# Designing a minibinder against a DUF4158 domain-containing protein

The target was a DUF4158 domain-containing protein from Bacillaceae.

Target sequence: MPDELKLIQTKRGDTKLGFAVLFKFFQCEARFPYHKNEIPKSLIHYLAKQLFGNSDVFEQYNWTGRTISYHRTEIRNYFGFREVVNKL

Starting binder sequence: MRRYRPSEFAGLSPEEVIEKLAELAENATPDERFFLPDLLIMIFSARGSLSPSIKREAEELIESLQ

Every structure here was computed, and every statement about binding is a prediction drawn from those models, with nothing measured.

## Helix 2 and the N-terminal loop

The first candidate carried K20R in binder helix 2, and its predicted affinity was essentially unchanged. Neither lysine nor arginine held a steady contact with the target. Elsewhere, binder D31 gained a salt bridge to target R82, without apparent benefit. The starting design remained the parent sequence.

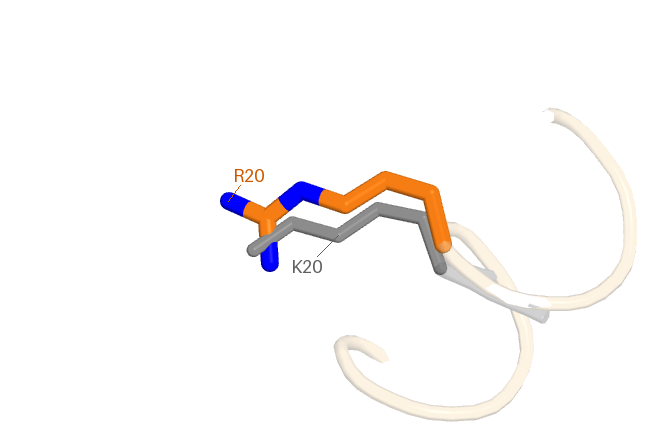
K20R, with the old side chain gray and the new one orange; target residues, blue in these close-ups, are too distant to appear here. In every panel, a dashed line is a polar contact in that particular model; only those that persist from model to model count as bonds in the text.

R5D, in the binder's N-terminal loop, was strongly disfavored by the calculation. The arginine had only grazed target C28 and A30, and with aspartate the binder could not be placed reliably. Such light contacts did not explain so large a loss.

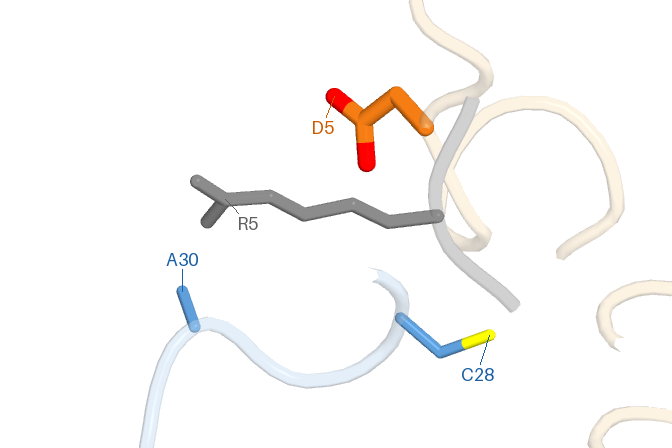
R5D laid onto the earlier design's pose, beside target C28 and A30.

## Helix 3 and the C-terminus

With F34W in helix 3, the candidate was neither a better nor a poorer predicted binder, and the parent sequence stayed. The phenylalanine had nestled among target P2, E4, L5 and K24. Tryptophan kept those neighbors, reached Q50 and hydrogen-bonded to E4, so the site seemed to accept a larger ring without rewarding it.

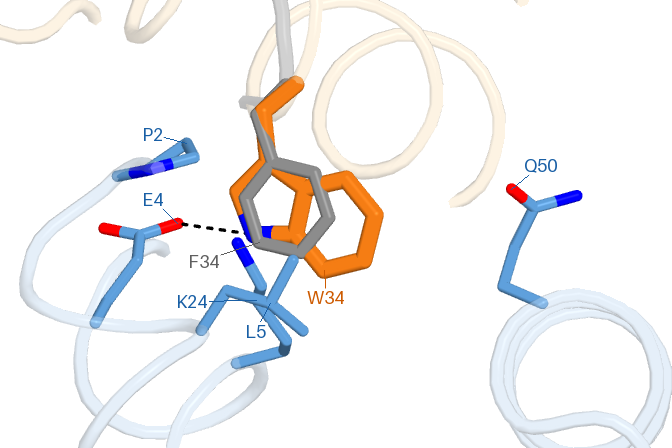
F34W among target P2, E4, L5, K24 and Q50.

Predicted affinity was far lower for D31L, near the start of helix 3. The aspartate had sat close to target D3 and E4, where like charges might be expected to repel, yet leucine left no trustworthy model of the complex. This charged spot may have needed a polar partner.

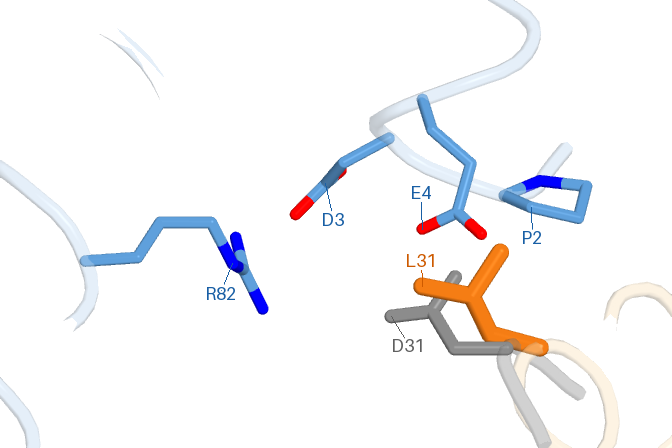
D31L laid onto the earlier design's pose, near target P2, D3, E4 and R82.

The replacement Q66W, at the binder's C-terminus, gave a poorer predicted binder. Glutamine had hydrogen-bonded to target Y46, whereas the tryptophan candidate had no reliable placement. A bulky ring may have been hard to accommodate there.

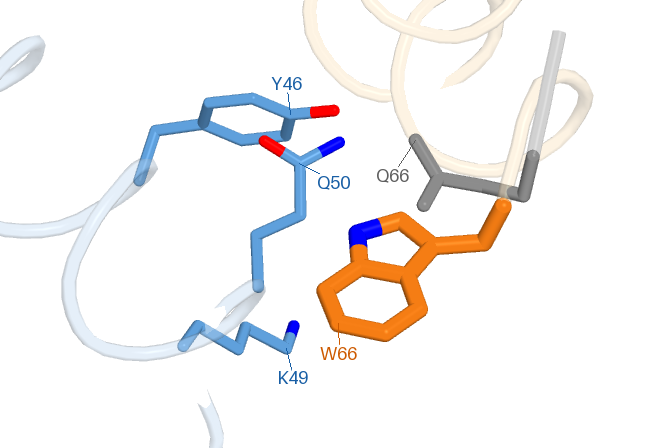
Q66W near target Y46, K49 and Q50.

The calculation heavily disfavored P37S in helix 3. Proline had rested against target Y46, and with serine the binding arrangement became uncertain. A hydroxyl was plausibly a worse partner for the tyrosine ring than proline's nonpolar carbons.

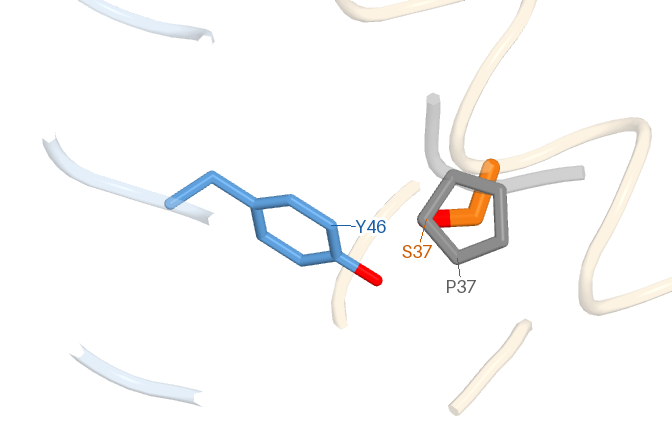
P37S beside target Y46.

## Around target C28 and K24

P6T, in binder helix 1, made a much better predicted binder. Proline had leaned on target C28 and E29. Threonine still touched E29, hydrogen-bonded to it, and formed a backbone-to-backbone hydrogen bond with C28. Proline lacks an amide hydrogen, so replacing it probably supplied a missing donor. Binder R5, F34 and L39 also gained contacts with target A30, I8 and C28, respectively. This candidate became the parent sequence.

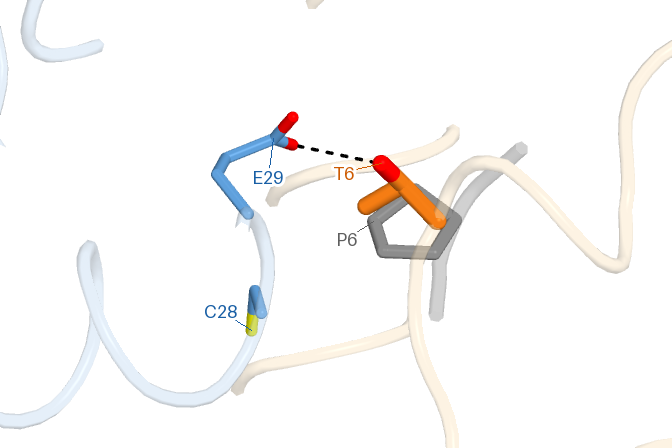
P6T next to target C28 and E29.

Predicted affinity was higher with D38T in helix 3, and this replacement was carried forward too. Aspartate had touched target K24 and L43 and formed a salt bridge with K24. Threonine gave up the bridge, kept both neighbors and added Y46, suggesting that this partly nonpolar hollow suited a small neutral residue better than a charge.

Meanwhile, binder P30 met target P2, and binder D31 settled against target E4 and hydrogen-bonded to its backbone. The bond from binder Q66 to target Y46 disappeared, so it was evidently dispensable.

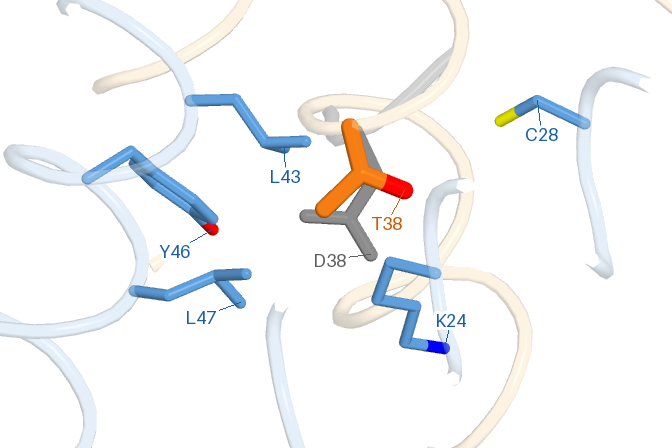
D38T among target K24, C28, L43, Y46 and L47.

At the same position, T38W was strongly disfavored by the calculation. Threonine had fitted between target K24, L43 and Y46, but tryptophan yielded no dependable complex. The hollow was probably too small for its double ring.

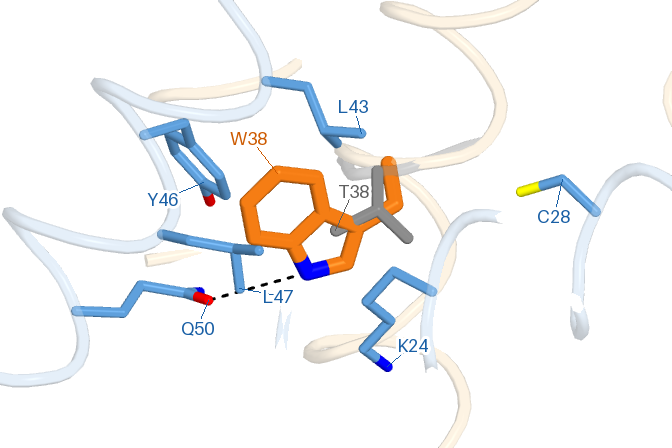
T38W with target K24, C28, L43, Y46, L47 and Q50.

## The two ends of helix 3

S45L, toward the end of helix 3, lowered predicted affinity sharply. Serine and leucine both lay against target P40, so the contacts offered little explanation. Leucine may simply have been too large or too greasy for this edge of the interface.

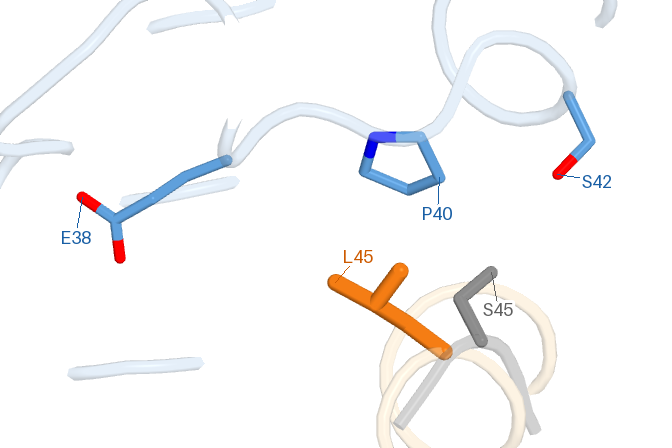
S45L near target E38, P40 and S42.

A candidate combining T6P and D31S was a poorer predicted binder than the parent sequence. The restored proline touched target C28 but lost the hydrogen bonds to C28 and E29. Aspartate had lain against target P2, D3 and E4, bonding to the backbone of the latter two, while serine kept only a hydrogen bond to E4.

Binder R5, F34 and T38 also lost touch with target A30, P2 and Y46, respectively. The earlier result at position 6 made proline a likely contributor, but serine's share could not be separated.

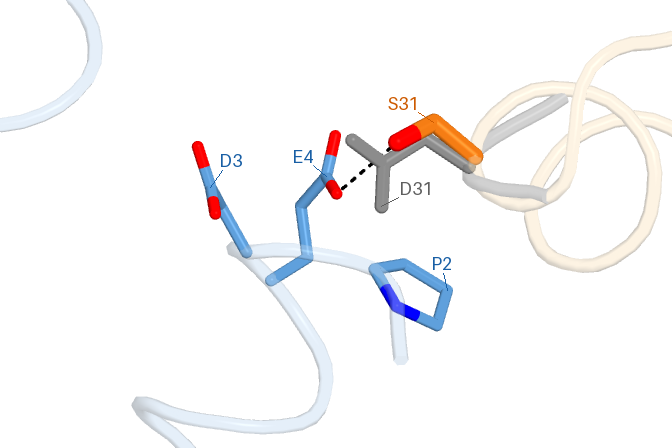
D31S beside target P2, D3 and E4.

## Along target Y46 and Q27

Together, P37A in helix 3 and E59A in helix 4 were favored by the calculation, and both entered the parent sequence. Alanine 37 lay against target Y46 as proline had, while position 59 had no steady target contact before or after. Binder F34 traded its contact with target Q50 for one with Y46.

Unlike the serine tried earlier, alanine kept position 37 nonpolar, and it generally suits helices well. Neither replacement was tested alone, however, so neither could be given the credit.

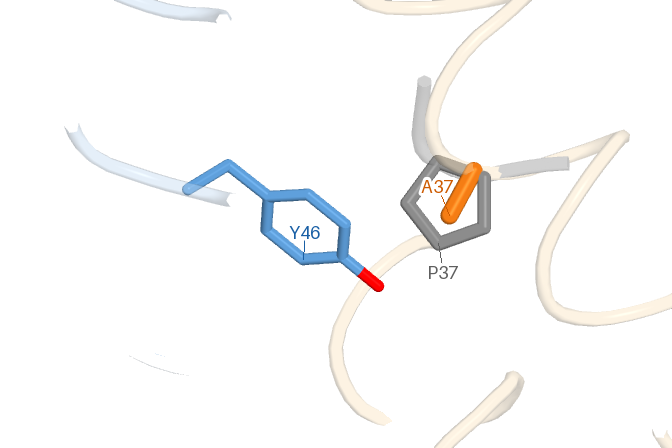
P37A beside target Y46.

F35T, in helix 3, produced a far poorer predicted binder. The phenylalanine had covered target Q27 and C28. Threonine touched Q27 and hydrogen-bonded to it but no longer reached C28, and binder R3 gained a bond to the backbone of target F79. These polar gains apparently could not replace the ring's broad surface.

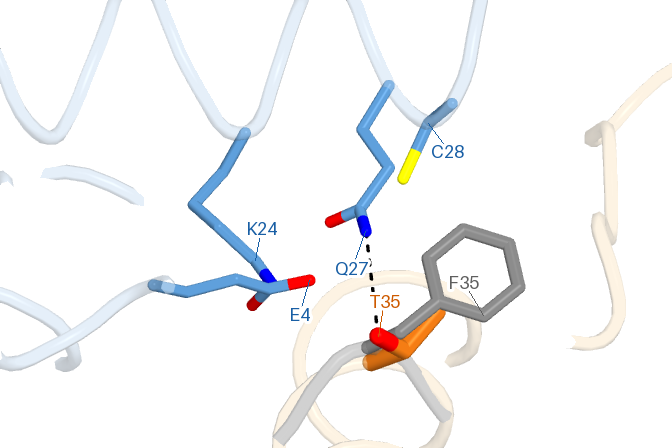
F35T near target E4, K24, Q27 and C28.

Predicted affinity was much lower when T38V and I41F were made together in helix 3. Valine kept threonine's contacts with target K24 and L43 but lost Y46. Phenylalanine touched S42, L43 and Y46, just as isoleucine had. Binder M42 gained target L43, and binder F34 lost target I8. This candidate alone could not show which replacement was responsible.

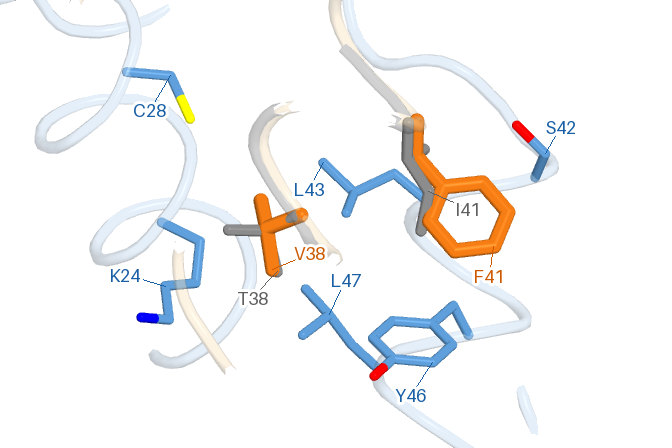
T38V and I41F among target K24, C28, S42, L43, Y46 and L47.

## The N-terminal loop and helix 1

The charge reversal R3E, in the N-terminal loop, was disfavored by the calculation. Arginine had no steady target contact in the parent sequence, whereas glutamate formed a salt bridge with target R82. The contacts did not account for the decline, though exposed salt bridges often contribute little because water competes for both charges.

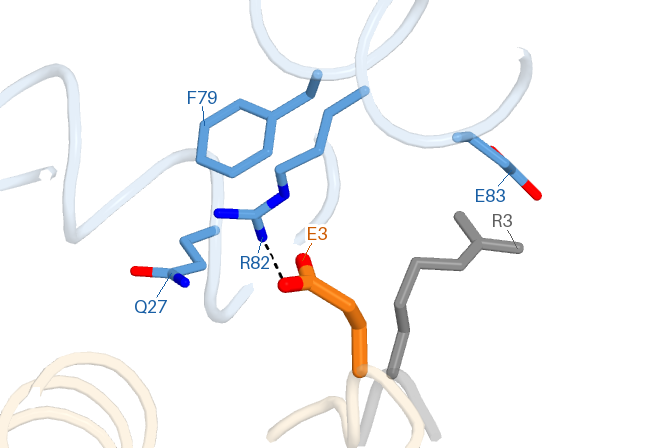
R3E near target Q27, F79, R82 and E83.

R5D, tried again on the current parent sequence, left predicted affinity about level and was not kept. Arginine had hydrogen-bonded to the backbone of target Q27 and rested on A30, while aspartate merely brushed C28 and A30. The same replacement had been very costly in the starting design, so the intervening changes may have made the interface less dependent on this loop.

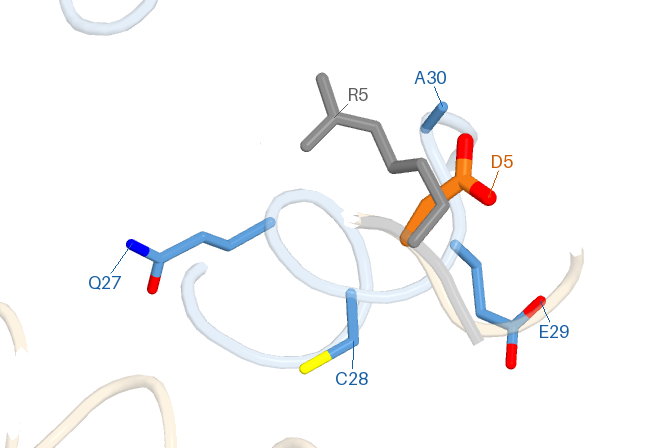
R5D beside target Q27, C28, E29 and A30.

The calculation showed no clear preference for or against T6V in helix 1, so threonine stayed. Valine, similar in shape but without a hydroxyl, lost the hydrogen bond to target E29. It preserved the contacts with C28 and E29 and the backbone bond to C28. This suggested that threonine's advantage over proline came mainly from its backbone and shape.

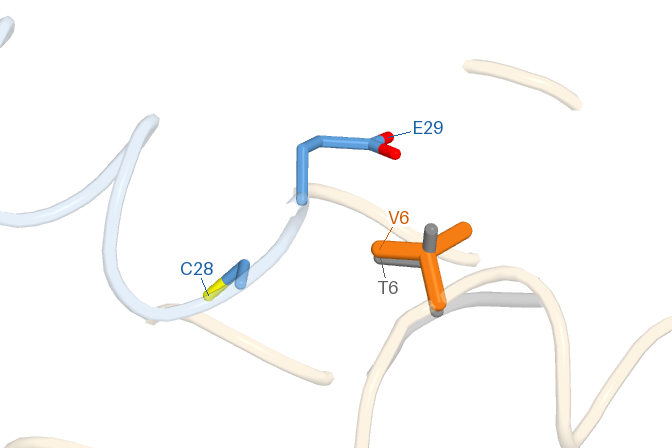
T6V next to target C28 and E29.

## Beside target S42 and L43

On its own, I41F in helix 3 gave a much poorer predicted binder. The ring had the same target neighbors as isoleucine, S42, L43 and Y46, and binder M42 again gained L43. However, binder T6 lost its packing against target E29, and binder S45 lost a hydrogen bond to target S42. The larger side chain may have nudged the binder out of position. I41F was thus enough to explain the earlier paired loss, leaving the effect of T38V unresolved.

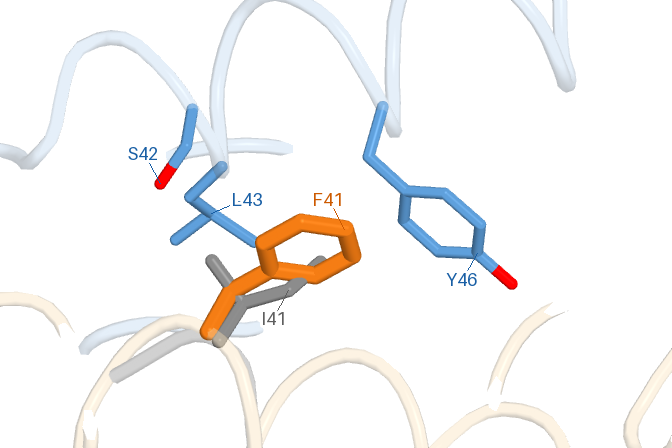
I41F against target S42, L43 and Y46.

## What the target wants from a binder

The best design carried P6T, P37A, D38T and E59A. It was a far better predicted binder than the starting design, and its interface was modelled with confidence.

Final binder sequence: MRRYRTSEFAGLSPEEVIEKLAELAENATPDERFFLATLLIMIFSARGSLSPSIKREAAELIESLQ

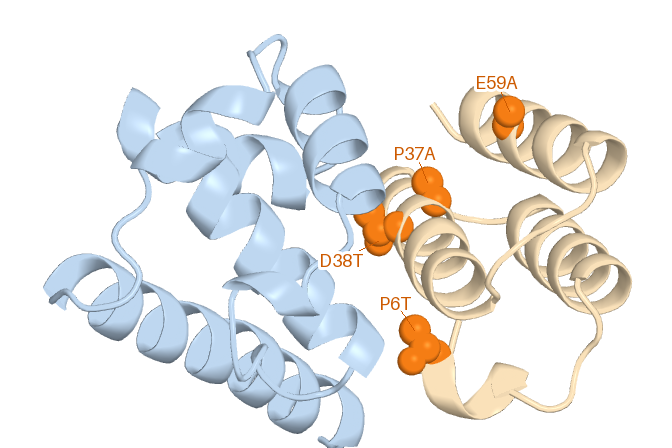
The final complex, with the target pale blue, the binder pale orange and the side chains that differ from the start as orange spheres.

The predictions favored an interface carried mainly by binder helix 3. They called for an aromatic residue at position 34, where phenylalanine reached from target P2 and L5 across to Y46 and L47, and for phenylalanine at 35, over target Q27 and C28. Binder L39, M42 and I62 added nonpolar contacts but were never varied.

Near target Y46, the models preferred compact side chains: a small nonpolar residue at binder position 37, threonine at 38 and isoleucine at 41. At the edges, they favored serine at 45 and aspartate at 31, which bonded to the target backbone despite the nearby acids. Position 6 did best with threonine or valine, whose backbone could bond to target C28.

The predictions argued against proline at 6, leucine at 31 or 45, threonine at 35, serine at 37, glutamate at 3, and large rings at 38, 41 or 66. Overall, they rewarded a close fit and backbone hydrogen bonds more reliably than added bulk or salt bridges.